Ribosomal protein uL24, part of the large subunit, offers a binder an awkward surface. The site is mostly strands and loops, with a few hydrophobic side chains scattered among charged ones, many of them acidic. Covering those polar groups strips away water, and the binder has to repay that cost.

Target sequence: MVRVISSQPRKQRKARYNAPHHMRGSLLHAALSKELQGKYKRRSIRVIKGDTVKVLRGDHAGTEGLVDYVITRDARIVVDGVSVKKADGTEVPRPVDPSNVMITDLNLEDKRREQKLSGE

Starting nanobody: EVQLVESGGGVVQPGRSLRLSCAASGFSLSIYRMHWVRQAPGKGLEWIGNIGLSGSTDYNPSLKSLVTISRDDSTNTLYLQMNSLRAEDTAIYYCARRLGLRLGGGFGFASWGKGTLVTVSS

This is the structural model for those sequences.
């Protein structure tokens, strides 16, 4: 019996780190709420600033807030009110993985996004 | 309890500058996007701009050259610097924390202060 086991975890990290920008964009998709899935006939979309999301997992599960900005390099989003408290008592934002949130309201200020959601 | 207290208003001459303050308590400014809005006599609310968690700012295009928003996280205070003031800038100025997106793109502010009056008069 011959097993083939990949033992090159650094190549896996390097590939994710060096992913092209358009592939990094797919890492920024978050699931839509059931209501939004029914309305727009899709399961997910790329998260943008101004979307409302609910954190589904982790220390902040249940927290709902506006996406303040997106960190494309790290495939993370920053959500209002999602923070970590440092030892000195100060609060700093804690970026979250889009896979751990659900979009509950969409920012439709951009007409191109609205067209994409309608399938045009 | 969340409180926002604006200050720094008053009577100023046209062409002068003025800096308004917004003292926040009950939450940290560093983890919420904060806004300035104003209401001139007999008019509706006009959005001035905001400052995000990273310190980045967005401004109303018609006011962009005249205003600057900043904050001091150590004192939990938000600022609005206004330059080259004109009579049309007479208004009550409010700072606000937006809680969620309202459908249709309106301003859905959950918390704001009582405002501070700025009168630009010669």
């Amino acid at each position: 019996m011959v097993r083939v086991i990949s033992s090159q975890p650094r190549k896996q990290r390097k590939a994710r780190y060096n992913a092209p920008h358009h592939m990094r964009g797919s890492l920024l998709h978050a699931a839509l709420s059931k209501e939004l899935q029914g309305k727009y006939k899709r399961r997910s979309i790329r998260v943008i600033k101004g979307d409302t999301v609910k954190v589904l997992r982790g220390d902040h599960a249940g927290t709902e807030g506006l996406v303040d900005y997106v960190i494309t390099r790290d495939a993370r989003i920053v959500v209002d009110g999602v923070s970590v408290k440092k030892a000195d008592g100060t609060e700093v934002p804690r970026p979250v993985d889009p896979s751990n949130v659900m979009i509950t309201d969409l920012n439709l200020e951009d007409k191109r996004r609205e067209q994409k959601l309608s399938g045009e | 309890e969340v409180q926002l207290v604006e200050s720094g208003g008053g009577v100023v001459q046209p062409g002068r500058s003025l800096r308004l303050s917004c003292a926040a308590s009950g939450f940290s400014l560093s983890i919420y996007r904060m806004h300035w809005v104003r209401q001139a006599p007999g008019k509706g609310l006009e959005w001035i701009g905001n400052i995000g968690l990273s310190g980045s700012t967005d401004y109303n295009p018609s006011l962009k050259s005249l205003v600057t928003i900043s904050r001091d996280d150590s004192t939990n205070t938000l600022y609005l610097q206004m330059n080259s003031l004109r009579a049309e800038d007479t208004a009550i100025y409010y700072c606000a924390r937006r809680l969620g997106l309202r459908l249709g793109g309106g301003f859905g502010f959950a918390s704001w202060g009582k405002g501070t009056l700025v009168t630009v008069s010669s």

The structures and binding effects here come from a prediction model, so they are plausible guesses rather than measurements. Numbering runs sequentially along each chain, without an antibody scheme.

At the start, the nanobody's CDR1 loop lies against target Asp80 and Gly81. Binder Arg33 and Asp58 form salt bridges with target Asp68 and Lys49, respectively. Each design modifies the best one so far, called the reference.

## Design 1: L101G

What happens when L101G removes a CDR3 side chain?

Prediction: The design binds better in the model. Leu101 only grazes target Thr52, Leu66 and Asp105, whereas the Gly101 backbone hydrogen-bonds to Thr52. Losing the bulk probably lets the loop approach more closely. This becomes the reference.

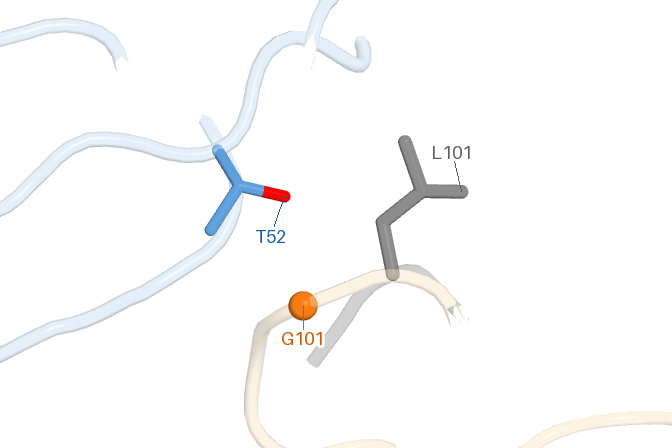
L101G beside target Thr52, with the old binder overlaid on the new pose (old side chain gray, new residue orange, target blue). Only one of the repeated predictions is pictured each time, with dashes for its possible hydrogen bonds; the text follows the consensus of the predictions, so the two can differ.

## Design 2: S54I, L99R, G104R

How does S54I in CDR2 fare alongside L99R and G104R in CDR3?

Prediction: Computed binding is about unchanged, and the reference stays. Ile54 rests against target Tyr69 as serine does. Arg99, like leucine, only brushes target Leu66, and position 104 still has no steady partner.

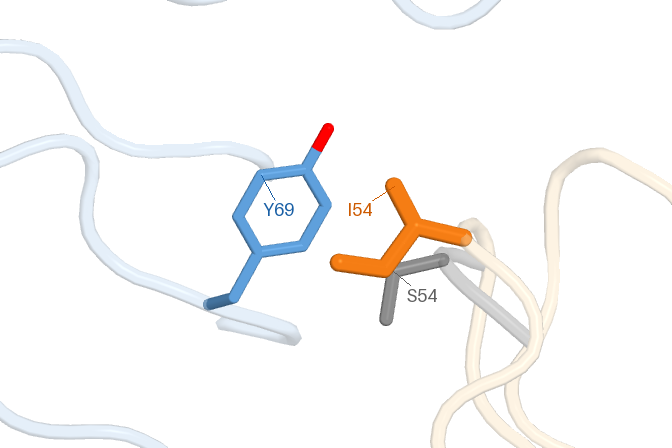
S54I beside target Tyr69.

## Design 3: G52R, D58E, R102Y

What do G52R and D58E in CDR2 do with R102Y in CDR3?

Prediction: They are strongly disfavored, leaving no reliable pose. In the reference, Gly52 skims target Asp68, Asp58 pairs with target Lys49, and the Arg102 backbone bonds to target Asp105. Any of the changes could be responsible.

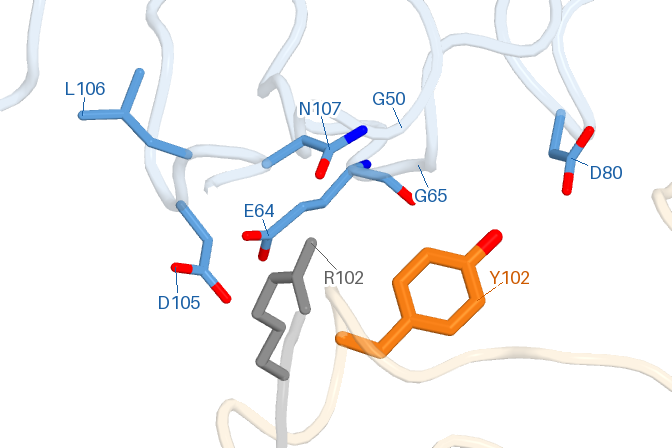
R102Y overlaid on the earlier pose, near target Gly50, Asp105, Leu106 and Asn107.

## Design 4: Y32R, G101Y

What if Y32R removes a ring from CDR1 while G101Y adds one to CDR3?

Prediction: The pair is expected to hurt greatly, and the binder cannot be placed with confidence. Tyrosine may crowd the approach of position 101 to target Thr52, or arginine may poorly replace Tyr32 against target Asp80 and Gly81.

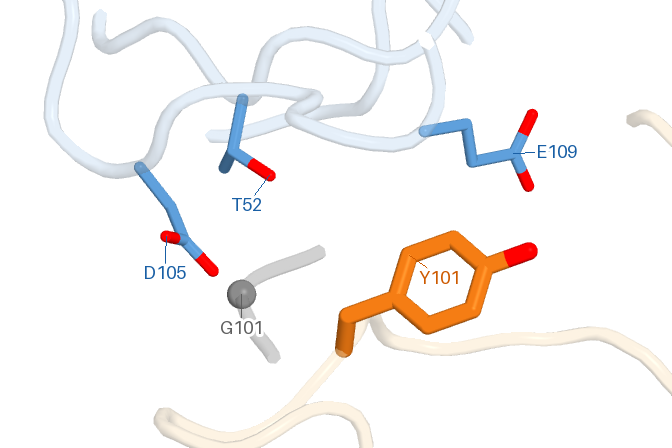
G101Y overlaid on the earlier pose, near target Thr52, Asp105 and Glu109.

## Design 5: R98D

What does reversing a CDR3 charge with R98D do?

Prediction: Binding is computed to be far worse. Arg98 lies against target Leu66, but aspartate yields no trustworthy pose, so the contacts cannot say why.

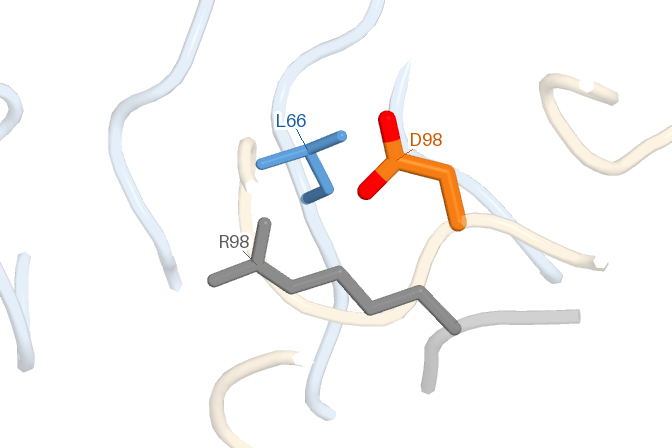
R98D with target Leu66.

## Design 6: S28R, R33K

How does CDR1 respond to S28R and R33K?

Prediction: The design comes out far behind, with its placement uncertain. Lysine keeps the charge of Arg33 but lacks the forked group that may suit target Asp68. Replacing Ser28, which only skirts target Glu91, could also contribute.

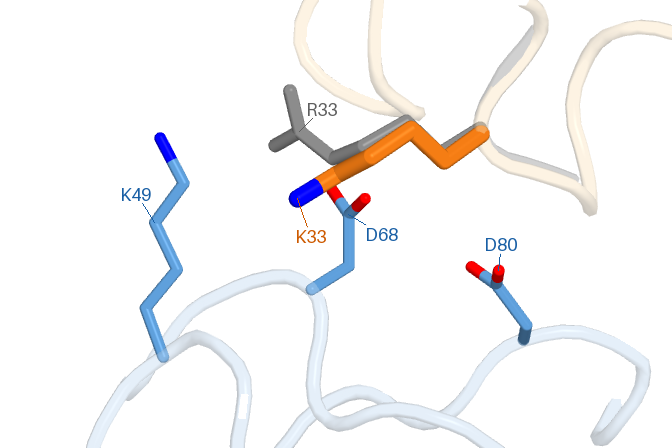
R33K overlaid on the earlier pose, near target Lys49, Asp68 and Asp80.

## Design 7: S28T, G106T

What comes of two threonines, S28T in CDR1 and G106T in CDR3?

Prediction: They are expected to help. Thr28 turns a glancing contact with target Glu91 into packing and a hydrogen bond, although binder Ser30 loses its bond to that residue's backbone. Thr106 has no steady contact, but an indirect role is possible. Both carry forward.

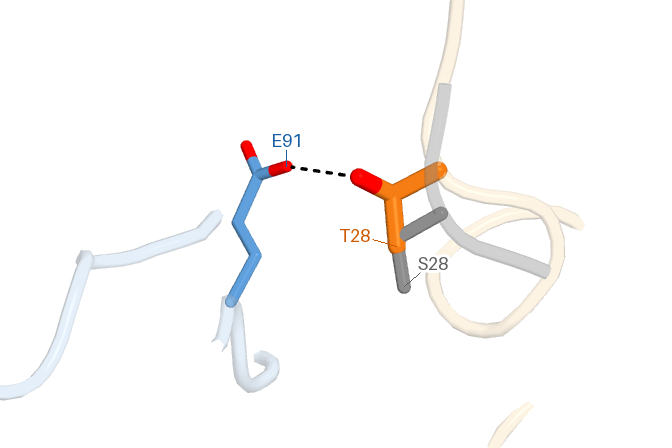
S28T beside target Glu91.

## Design 8: I31L, R98D

What happens when I31L in CDR1 accompanies R98D?

Prediction: The combination is computed to be very unfavorable. Leu31 keeps the backbone bond to target Gly81 and reaches target Val92 and Pro93, while Thr28 loses its packing. Asp98 only grazes target Leu66 and Asp80, perhaps too short here to replace arginine's contact.

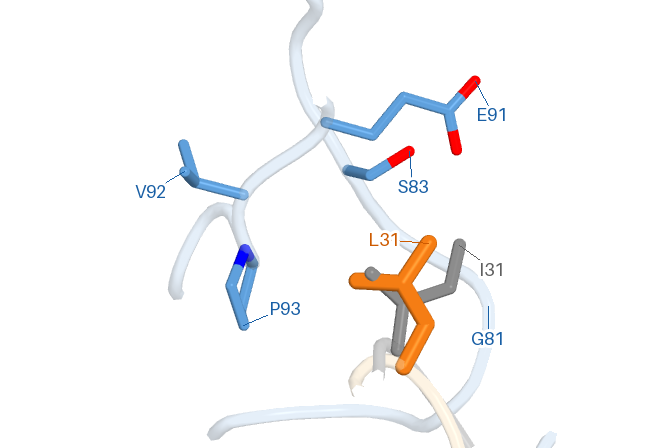
I31L among target Gly81, Ser83, Glu91, Val92 and Pro93.

## Design 9: R98D, L99R

What if R98D comes with L99R next door?

Prediction: This design comes out ahead and becomes the reference. Where Leu99 has no steady partner, Arg99 makes a salt bridge to target Asp105 and a backbone bond to target Thr52. The pose shifts, Asp98 rests on target Leu66, and binder Gly101 and Arg102 pair backbones with target Gly50 and Leu106.

Neither change brings a gain in its earlier settings, which suggests that they cooperate to reposition the loop.

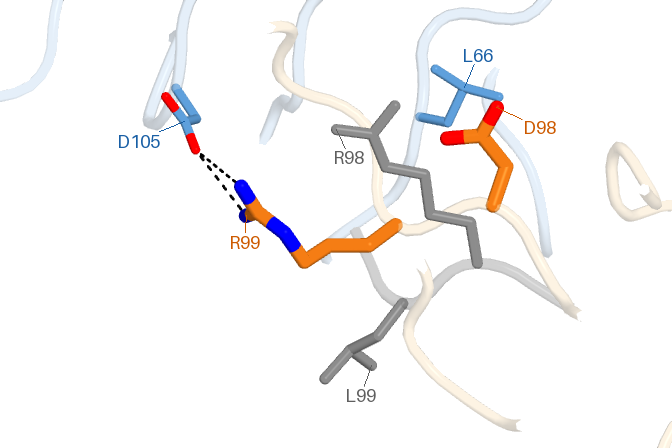
L99R and R98D with target Leu66 and Asp105.

## Design 10: Y32A, R99H

How do the smaller side chains of Y32A and R99H fare?

Prediction: The calculation strongly disfavors them and settles on no convincing pose. Alanine lacks the ring that covers target Asp80 and Gly81. Histidine, shorter and mostly neutral, is probably a poor partner for target Asp105.

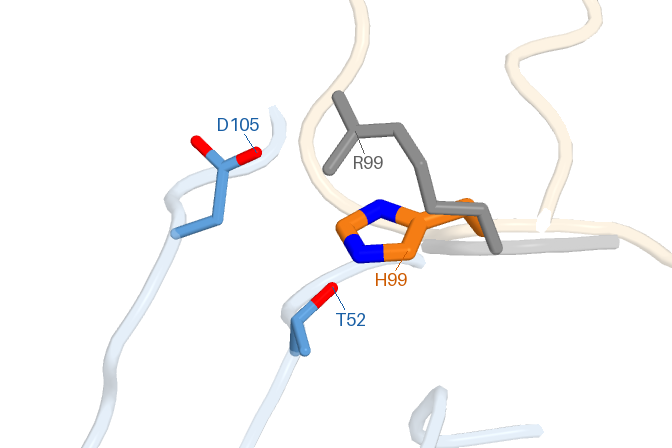
R99H with target Thr52 and Asp105.

## Design 11: I31L, D58E, G101F

What follows from changing all three loops with I31L, D58E and G101F?

Prediction: The design is expected to bind far worse. Leu31 and Glu58 preserve the bonds to target Gly81 and Lys49. Phe101 meets target Asn107 and Glu109 in a shifted pose but gives up its backbone bonds to Gly50 and Thr52, making it the likeliest cause.

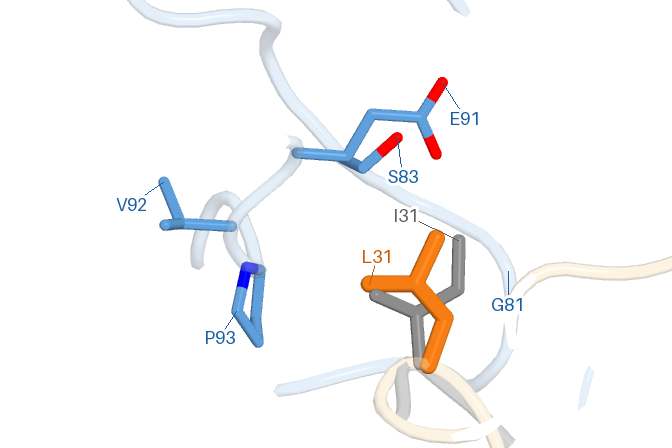
I31L with target Gly81, Ser83, Glu91, Val92 and Pro93.

## Design 12: R33Y, D98I

What if R33Y and D98I remove two charges?

Prediction: The result is computed to be highly unfavorable. Tyr33 hydrogen-bonds to target Val67 and Asp68 but cannot keep the salt bridge. Ile98 leaves target Leu66, and CDR1 loses packing as the pose shifts. The new hydrogen bonds apparently do not compensate.

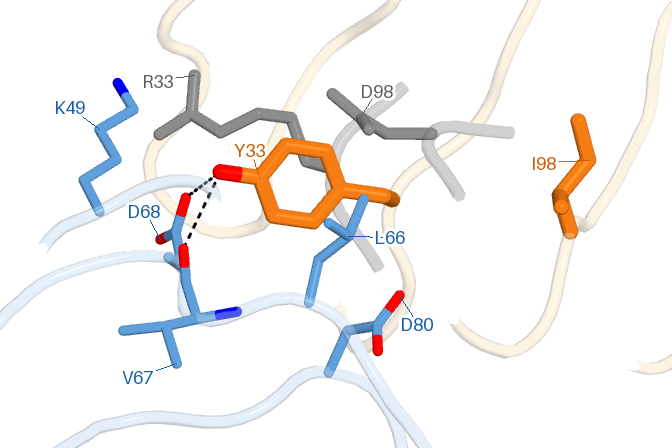
R33Y and D98I with target Lys49, Leu66, Val67, Asp68 and Asp80.

## Design 13: R99N

What does a neutral amide, R99N, do in CDR3?

Prediction: It is expected to hurt substantially. Asn99 loses both target Asp105 and Thr52, and neighboring Asp98 and Gly101 lose contacts too. This single change suggests that arginine's reach and charge anchor the loop.

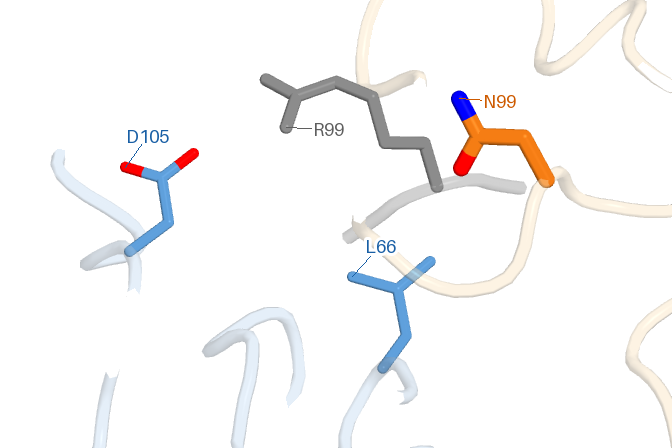
R99N with target Leu66 and Asp105.

## Design 14: I31L, L103N, G104R

How does I31L combine with L103N and G104R in CDR3?

Prediction: The calculation favors the trio, and all carry forward. The pose shifts, and Arg104, unlike glycine, lies against target Glu109 and Lys111. Leu31 trades packing on target Gly81 for Val92 and Pro93, suitable hydrophobic partners. Position 103 stays peripheral, and Thr28 loses its packing. No single change can claim the gain.

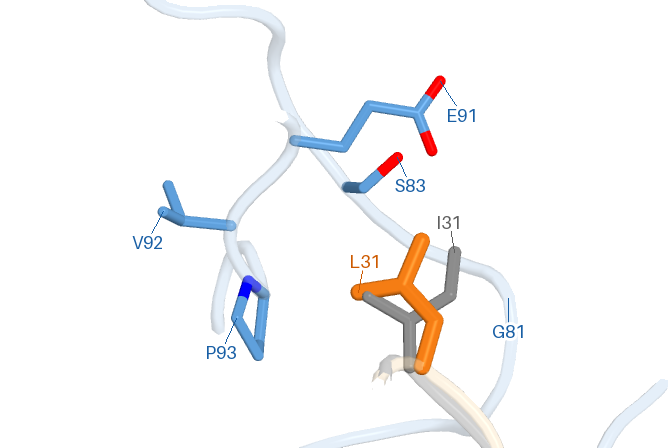
I31L beside target Gly81, Ser83, Glu91, Val92 and Pro93.

## Design 15: G101L

What happens when G101L restores the starting leucine?

Prediction: Modelled binding is much worse. Leu101 presses against target Asp105 but loses the backbone bonds to target Gly50 and Thr52, and Arg99 loses its anchoring contacts. The side chain seems to push the loop out of place.

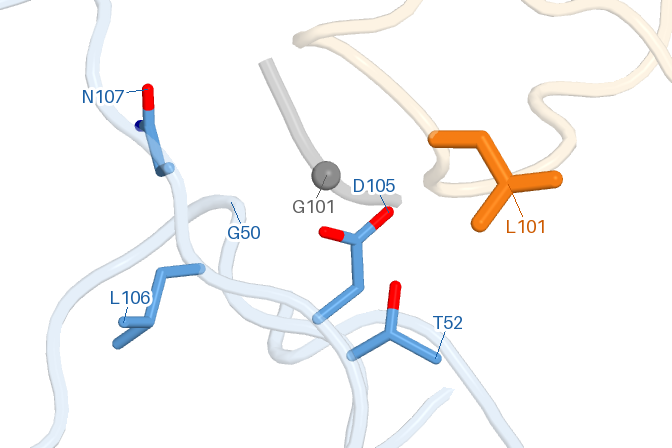
G101L among target Gly50, Thr52, Asp105, Leu106 and Asn107.

## Design 16: G100R, G101S

What if G100R and G101S give both glycines side chains?

Prediction: The design falls far behind. Arg100 leans on target Leu66, but Ser101 loses glycine's backbone bonds and Arg99 parts from target Asp105 and Thr52. Either change may disturb the close fit.

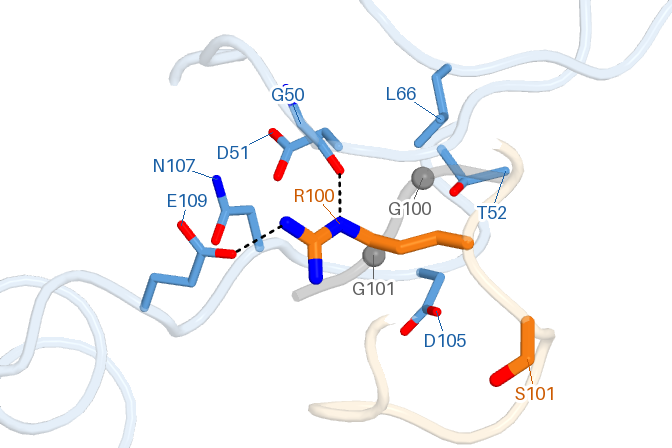
G100R and G101S near target Gly50, Thr52, Leu66 and Asp105.

## Design 17: G52H

How does CDR2 respond to G52H?

Prediction: The change is strongly disfavored, with no dependable pose. Gly52 sits just at the edge of target Asp68, where a ring may not fit. Crowding would also be consistent with the arginine in design 3.

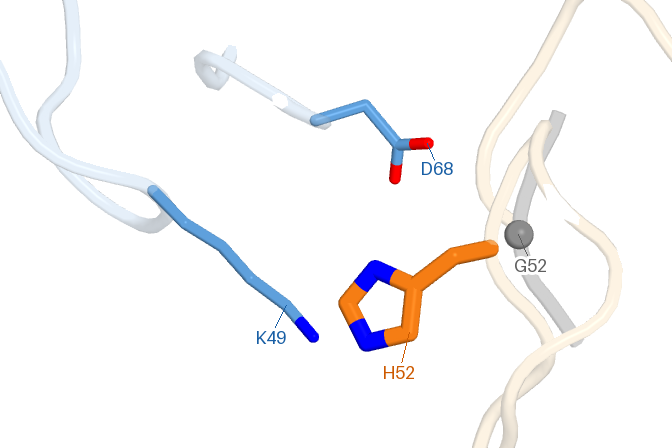
G52H with target Lys49 and Asp68.

## Design 18: S54D, D98N

What if S54D adds an acid to CDR2 while D98N removes one from CDR3?

Prediction: The pair is computed to be very unfavorable. Asp54 touches target Tyr69 but brings a like charge near target Asp68. Asn98 keeps target Leu66, yet the pose shifts and Arg99 loses its bonds. Both repulsion and loop displacement may contribute.

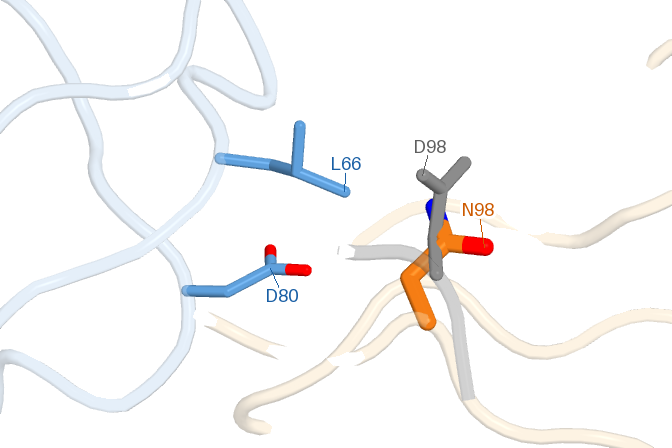
D98N with target Leu66 and Asp80.

## What this target wants

Design 14 is the best overall and is predicted to bind far better than the start. It carries S28T, I31L, R98D, L99R, L101G, L103N, G104R and G106T.

Final sequence: EVQLVESGGGVVQPGRSLRLSCAASGFTLSLYRMHWVRQAPGKGLEWIGNIGLSGSTDYNPSLKSLVTISRDDSTNTLYLQMNSLRAEDTAIYYCARDRGGRNRGTFGFASWGKGTLVTVSS

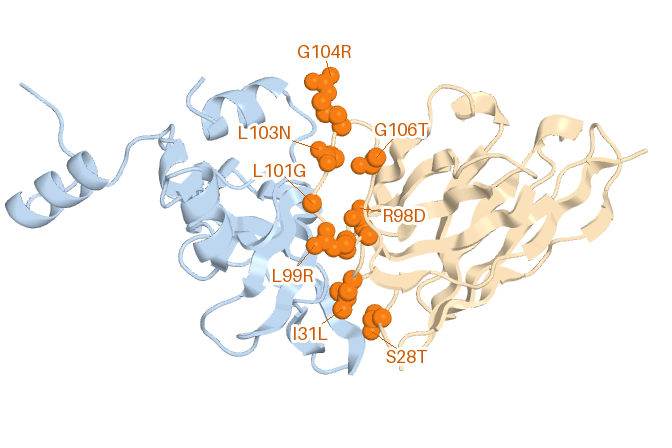
The final complex, with the target pale blue, the binder pale orange and changed side chains as orange spheres.

The predictions favor precisely placed charges: binder Arg33 against target Asp68, Asp58 against target Lys49, and Arg99 against target Asp105. Binder Asp98 is favored only alongside Arg99. Around these, Leu31, Tyr32 and Leu53 supply hydrophobic or aromatic packing, Thr28 hydrogen-bonds to target Glu91, and Arg104 reaches target Glu109.

They also favor a CDR3 backbone that lies directly against the target, bonding through Gly101 and Arg102. The clearest things to avoid are bulk at binder positions 52 and 101 and a short, neutral residue at 99. Replacing binder Tyr32, Arg33 or Gly100, or putting an acid at 54, also looks risky, though that evidence comes only from combined changes.